# Mutating a minibinder against UreE

The target was urease accessory protein UreE from Clostridia.

Target sequence: MICEKIIGNIKDADTVEKSVDKVHIDWFEHGKRLLKKATEKGEEIGIKVTSPLNDGDILYEDAERIIVVELDPCELIEIPVRDTVEMGRLCFEIGNRHISPAIEPKRVRIPYDEPTMDYLLRLGFKATRMHDKFSGYIECRGHSHGGHEHSHE

Starting binder: NDDDDFEEEIDELLDMLLEFIESKGPNSKEAEKFFLDLIDIYQDYEDDDLEEAAYKIKSKIEKFIAKN

Backbone model:
């Protein structure tokens, strides 16, 4: 099966009485335009889209079934912040580490990393480990000016 | 930069293939499998060498079109 466009999202659609199949994605695949996946029911799907993939996006629909994107939960660090100055300090530190933050008015979430958790705690932030869907983040390219980060594996 | 150019080339090559498949009527399982195999090539080279991926994909598409 080939998907060239996102049809809609289950949050906005009436999918009553159709069989639901799922395509699982990791949080870092959100911005990828070209993916080959297998659905939960074992159907191969080629995804070639022009917009980011979001949780609940509908990739296929017919009279009997739909295929929906399922964003897998991951390990996160959640950092509550009280005011704009604290947010600014936190996001500066996160930015210096080339980490992709999901920024909300009173908290920041980032992907879990033990050295990063330890660093934030040493700086006096109230960081906690959690398991949840990670979305709404600022994409960090992660490239350094002086170093070659793109290596073949 | 060069990586962005080759990724755009792969995207355009795949669009061209999809237009060709559509022009021959409904997609066959064989044509669909061929398209999926090209995505595998892209994914195998994505962090490696996109220029080589684009070359391989272009060559495979040209042969597929010539035979069909």
């Amino acid at each position: 099966m080939i998907c060239e466009k996102i049809i809609g999202n289950i949050k906005d659609a009436d999918t009553v009485e159709k069989s639901v199949d799922k395509v699982h994605i990791d949080w870092f695949e959100h911005g990828k335009r070209l993916l080959k996946k297998a659905t939960e029911k074992g159907e191969e799907i080629g995804i070639k889209v022009t917009s980011p993939l979001n949780d609940g996006d509908i990739l296929y629909e017919d009279a009997e079934r739909i295929i929906v994107v399922e964003l897998d939960p991951c390990e996160l660090i959640e950092i509550p912040v009280r005011d704009t100055v604290e947010m600014g300090r936190l996001c500066f530190e996160i930015g210096n580490r080339h980490i992709s933050p999901a920024i909300e008015p009173k908290r920041v979430r980032i992907p879990y990393d033990e050295p990063t958790m330890d660093y934030l705690l040493r700086l006096g932030f109230k960081a906690t480990r959690m398991h949840d869907k990670f979305s709404g983040y600022i994409e960090c390219r992660g490239h350094s000016h002086g170093g070659h980060e793109h290596s073949h594996e | 930069n060069d990586d962005d150019d080759f990724e755009e080339e792969i995207d355009e090559l795949l669009d061209m293939l999809l237009e060709f498949i559509e022009s021959k009527g409904p997609n066959s399982k064989e044509a669909e499998k061929f398209f999926l195999d090209l995505i595998d090539i892209y994914q195998d080279y994505e962090d490696d060498d996109l220029e080589e991926a684009a070359y391989k994909i272009k060559s495979k598409i040209e042969k597929f079109i010539a035979k069909n």

None of these binders was made or tested, so all structures and binding effects are computed predictions.

## Step 1: Asp11Glu

The modeled complex suggested that Asp11Glu left binding about unchanged. In the binder's first helix, Asp11 had formed salt bridges with the target's Arg33 and Lys48. The longer glutamate kept the Arg33 bridge but traded Lys48 for contact with target Leu34, apparently an even exchange. The starting design remained the incumbent.

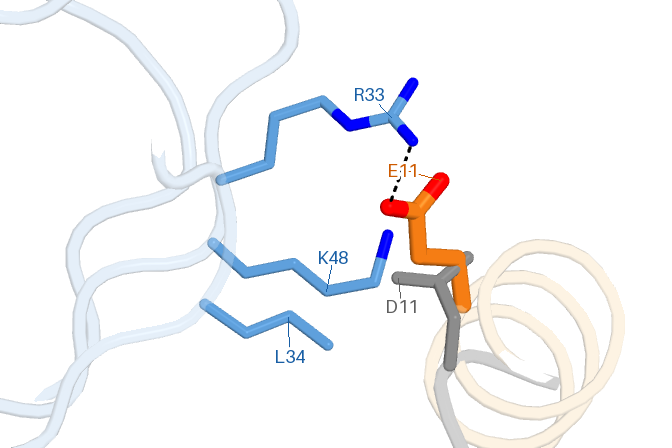
Asp11Glu, with the old side chain in gray, the new one in orange, and target Arg33, Leu34 and Lys48 in blue. Here and below, any dashes link polar atoms that lie close in one sampled model; the description keeps to bonds found in a majority of the models.

## Step 2: Ile39Val + Asp40Glu

With Ile39Val + Asp40Glu, predicted binding was essentially untouched. In the second helix, Ile39 had rested against target Leu34, Leu35, Lys36 and Gly46, and the smaller valine lost only Gly46. Glu40 preserved aspartate's charge and its salt bridge to target Lys36, while binder Glu46 lost its bridge to target Lys32. Neither mutation was kept.

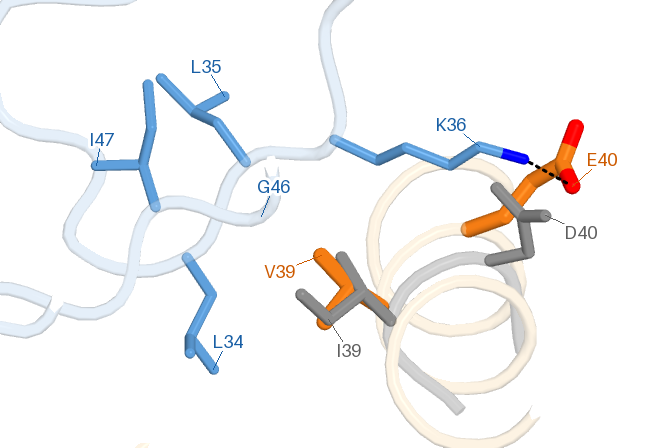
Ile39Val + Asp40Glu beside target Leu34, Leu35, Lys36 and Gly46.

## Step 3: Asp11Glu + Ile39Leu

In terms of predicted binding, Asp11Glu + Ile39Leu made the binder superior to the incumbent. Glu11 again paired with target Arg33 and touched Leu34. Leu39 gave up target Leu35 but still covered Leu34, Lys36 and Gly46.

Since Asp11Glu alone had been neutral, the gain pointed to leucine, possibly with help from Glu11. Leucine branches farther from the backbone than isoleucine or valine, which may have suited these target strands. Both mutations were carried forward.

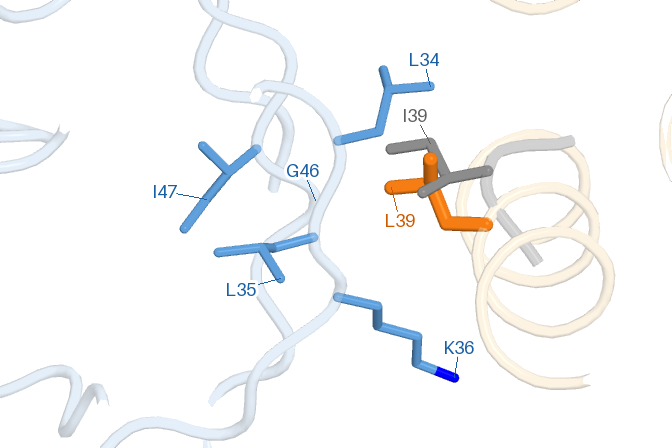
Ile39Leu beside target Leu34, Leu35, Lys36 and Gly46.

## Step 4: Asp4Glu

When the binder took on Asp4Glu, the computed result was no real change in binding. Neither acid made lasting contact with the target from this spot early in the first helix, and the incumbent stayed.

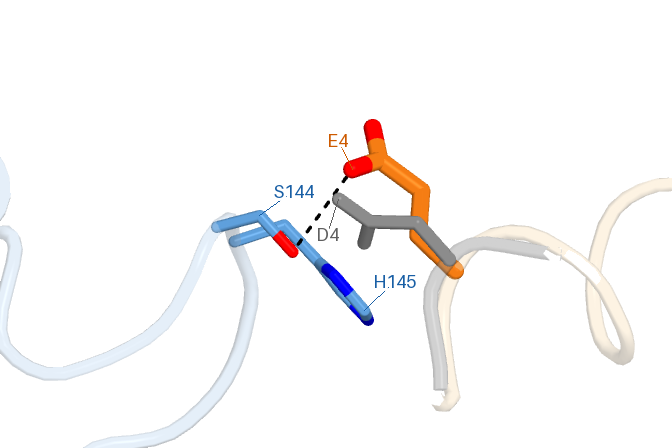
Asp4Glu with target Ser144 and His145.

## Step 5: Asp2Ser + Leu36Phe

The modeled complex indicated that Asp2Ser + Leu36Phe loosened binding. Binder position 2 had no stable target contact before or after. In the second helix, Leu36 had leaned on target Lys36, whereas phenylalanine also reached Met1, Glu44, Ile45 and Gly46. Meanwhile, binder Asp15 came close to the like-charged target Glu4. Crowding or repulsion may have outweighed the extra contact, though neither mutation was tried alone. The pair was dropped.

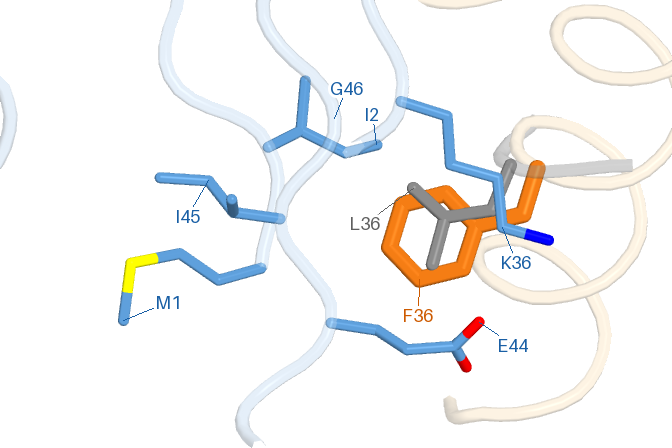
Leu36Phe among target Met1, Lys36, Glu44, Ile45 and Gly46.

## Step 6: Leu36Tyr

If Leu36Tyr were made, binding would be expected to suffer badly. Tyrosine kept leucine's contact with target Lys36, reached Gly46, and hydrogen-bonded to the backbones of Met1 and Glu44. However, binder Glu32 lost its own hydrogen bond to target Met1. Together with the phenylalanine result, this suggested that an aromatic ring fitted poorly here, however much it touched. Leu36 stayed.

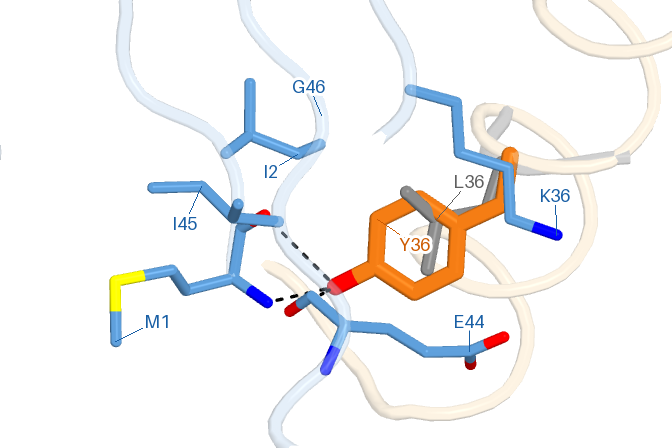
Leu36Tyr among target Met1, Lys36, Glu44 and Gly46.

## Step 7: Glu32Asp

For modeled binding, Glu32Asp put the binder on par with the incumbent. The shorter acid in the second helix kept the hydrogen bond to the backbone of target Met1 but no longer nestled against Met1 and Ile2. Binder Leu36 picked up contact with target Ile2 as binder Leu18 lost it. The mutation was not adopted.

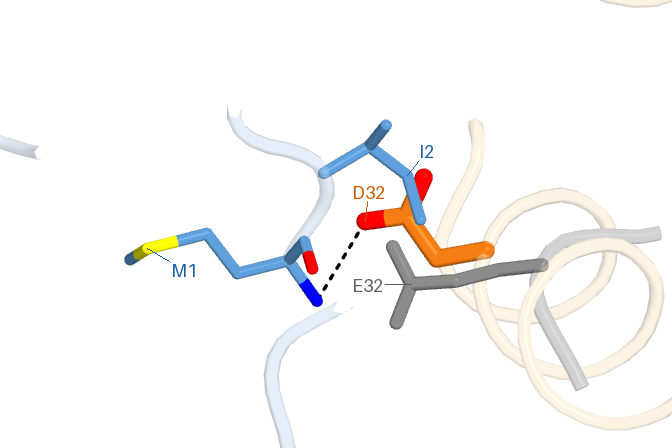
Glu32Asp next to target Met1 and Ile2.

## Step 8: Asp3Gln

Giving the binder Asp3Gln produced no appreciable change in predicted binding. It removed a negative charge near the start of the first helix, where neither side chain steadily engaged the target. The incumbent held.

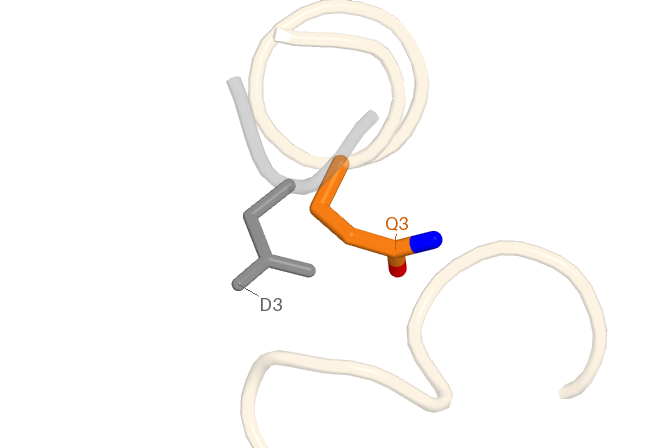
Asp3Gln, with no target residue near enough to draw.

## Step 9: Asp15Gly + Leu39Ile

The model suggested that Asp15Gly + Leu39Ile weakened binding. Asp15, in the first helix, had formed a salt bridge with target Lys48, which glycine only grazed. Glycine also tends to destabilize helices. Ile39 regained target Leu35 but lost Leu34, and it undid the earlier move to leucine. Either mutation could have been costly, and both were discarded.

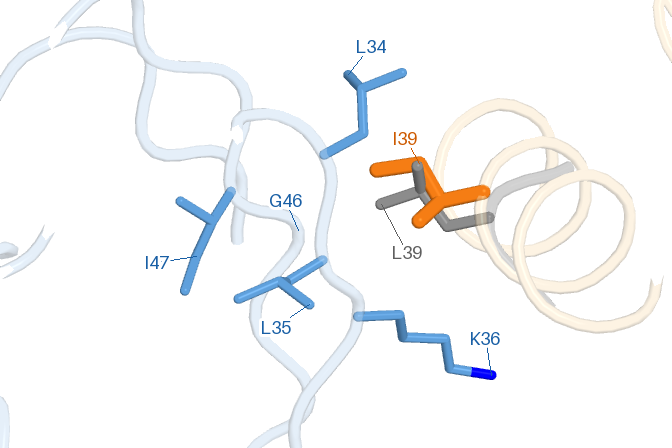
Leu39Ile beside target Leu34, Leu35, Lys36 and Gly46.

## Step 10: Tyr42Leu

With Tyr42Leu, binding was predicted to be compromised. The tyrosine in the second helix had lain against target Leu34, while leucine found no lasting contact. The binder shifted on the target, and its Glu11 also lost touch with target Leu34. The ring's reach probably helped seat the binder, and Tyr42 was retained.

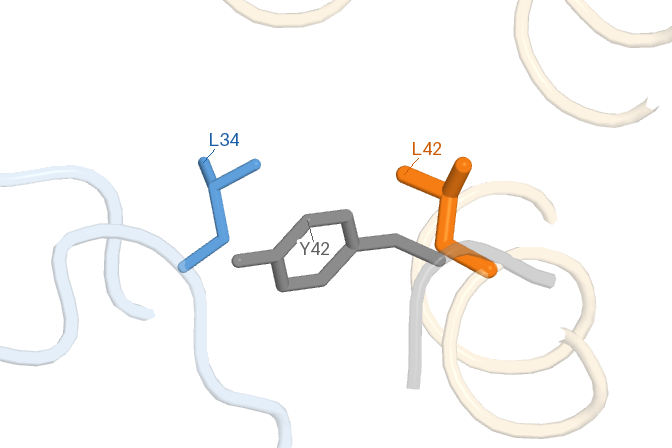
Tyr42Leu with target Leu34.

## Step 11: Glu46Leu

In computed binding, Glu46Leu left the binder level with the incumbent. This second-helix position exchanged a salt bridge with target Lys32 for contact with target His152. Either the bridge contributed little or the new contact made up for it. Glu46 stayed.

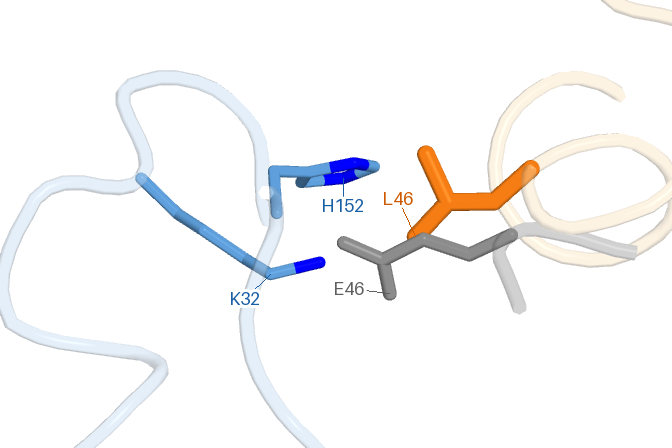
Glu46Leu with target Lys32 and His152.

## Step 12: Leu14Trp + Glu32Thr

Were the binder to take on Leu14Trp + Glu32Thr, the expected result would be a large loss of binding. In the first helix, Leu14 had touched target Leu34 and Lys48, but tryptophan kept only Leu34. Thr32 still lay against target Met1 and Ile2, without the backbone hydrogen bond.

The binder also moved. Its Leu18 gained target Lys48, while its Glu11, Phe35 and Leu39 lost target Leu34, Lys48 and Gly46, respectively. Tryptophan's bulk, the missing hydrogen bond or both may have been responsible. Neither mutation was kept.

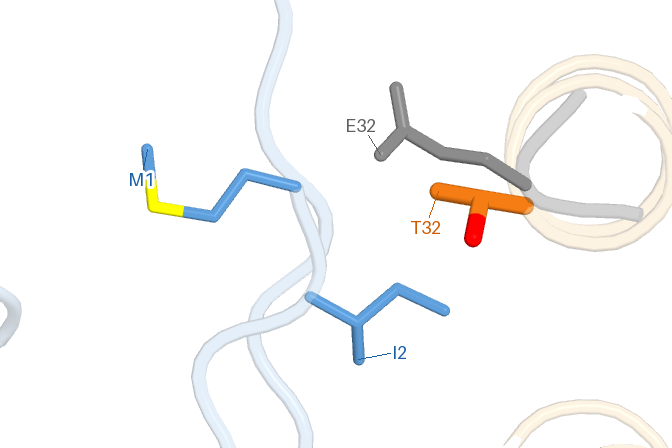
Glu32Thr next to target Met1 and Ile2.

## Step 13: Glu7Phe

The modeled complex suggested that Glu7Phe tightened binding. Glu7, in the first helix, had made no steady contact, whereas phenylalanine settled against target Arg33, Leu34 and His145. Binder Glu11 gave up its own contact with target Leu34. Replacing an unpaired charge with a hydrophobic group beside that leucine plausibly explained the gain. This design became the incumbent.

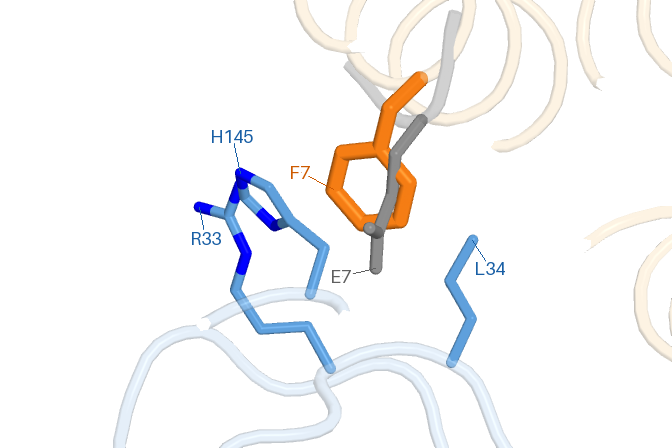
Glu7Phe with target Arg33, Leu34 and His145.

## Step 14: Phe7Asn + Asp40Trp

With Phe7Asn + Asp40Trp, predicted binding was severely compromised. A small polar side chain replaced the ring that had met target Arg33, Leu34 and His145, and a bulky neutral one replaced the acid paired with target Lys36. The binder could not be placed reliably, so there were no new contacts to interpret or to single out either mutation. The incumbent stood.

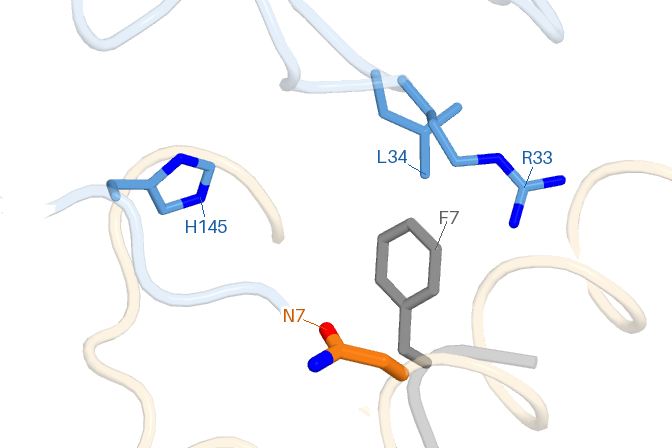
Phe7Asn with target Arg33, Leu34 and His145.

## Step 15: Phe7Leu

In terms of predicted binding, Phe7Leu was on par with the incumbent. Leucine only brushed target Arg33 and Leu34 and lost His145, while binder Glu11 regained target Leu34. The ring's fuller contact thus seemed dispensable, and the earlier gain may have come from hydrophobic character or from removing glutamate. Phe7 was retained.

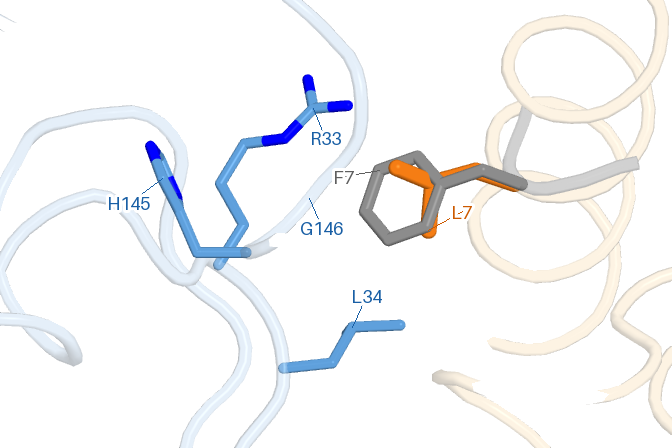
Phe7Leu with target Arg33, Leu34, His145 and Gly146.

## Step 16: Leu39Val + Glu46Asp

When the binder took on Leu39Val + Glu46Asp, the result was a predicted loss of binding. Valine touched target Leu35 instead of Gly46, and the shorter Asp46 lost the salt bridge to target Lys32. Losing that bridge had been tolerated before, making valine the likelier cause, though this step did not separate the two. Both were dropped.

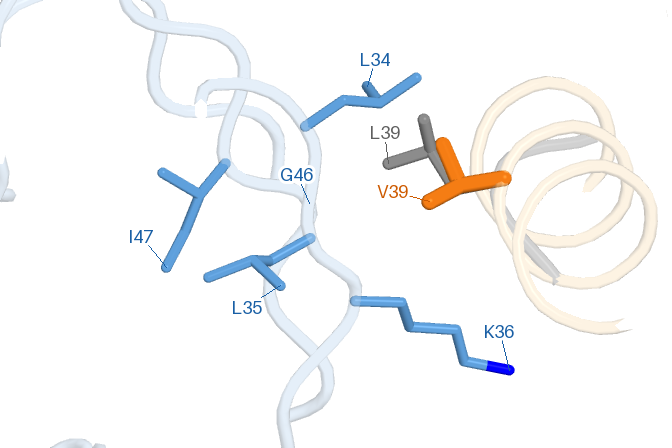
Leu39Val beside target Leu34, Leu35, Lys36 and Gly46.

## The final design: Glu7Phe + Asp11Glu + Ile39Leu

The best design came from step 13 and was predicted to bind far better than the start.

Final binder: NDDDDFFEEIEELLDMLLEFIESKGPNSKEAEKFFLDLLDIYQDYEDDDLEEAAYKIKSKIEKFIAKN

In its confidently modeled interface, binder Gln43 also hydrogen-bonded to the backbone of target Lys36, and binder Asp47 touched target Gly147.

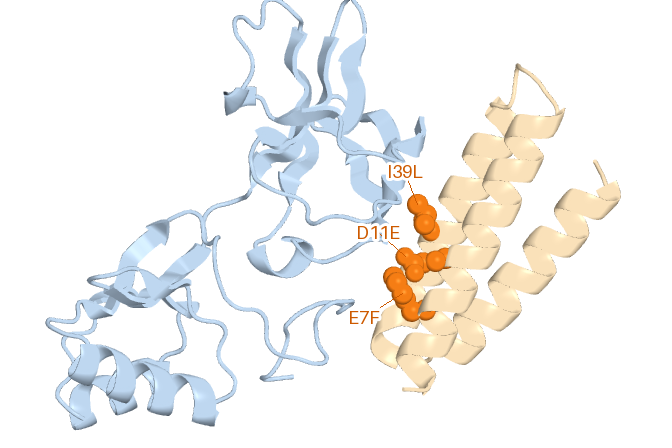
The final complex, with the target in pale blue, the binder in pale orange, and side chains that differ from the start as orange spheres.

## What UreE wants from a binder

The predictions favored hydrophobic cover around target Leu34, supplied by binder positions 7, 14, 39 and 42. Phenylalanine or leucine served at 7, leucine appeared best at 39, and tyrosine beat leucine at 42. Binder Leu18 and Phe35, never varied, covered target Ile2.

Around this patch, binder acids at 11, 15, 40 and 46 met target Arg33, Lys48, Lys36 and Lys32, respectively, although the acid at 46 was replaceable. At binder position 32, either glutamate or aspartate could hydrogen-bond to the backbone of target Met1. Mutations at binder positions 3 and 4 made little difference.

The predictions argued against aromatic rings at binder position 36, especially tyrosine. They also disfavored designs carrying Trp14, Gly15, Thr32, Asn7 or Trp40, though each of these appeared only alongside another mutation. Overall, a side chain's fit seemed to matter more than how much of the target it touched.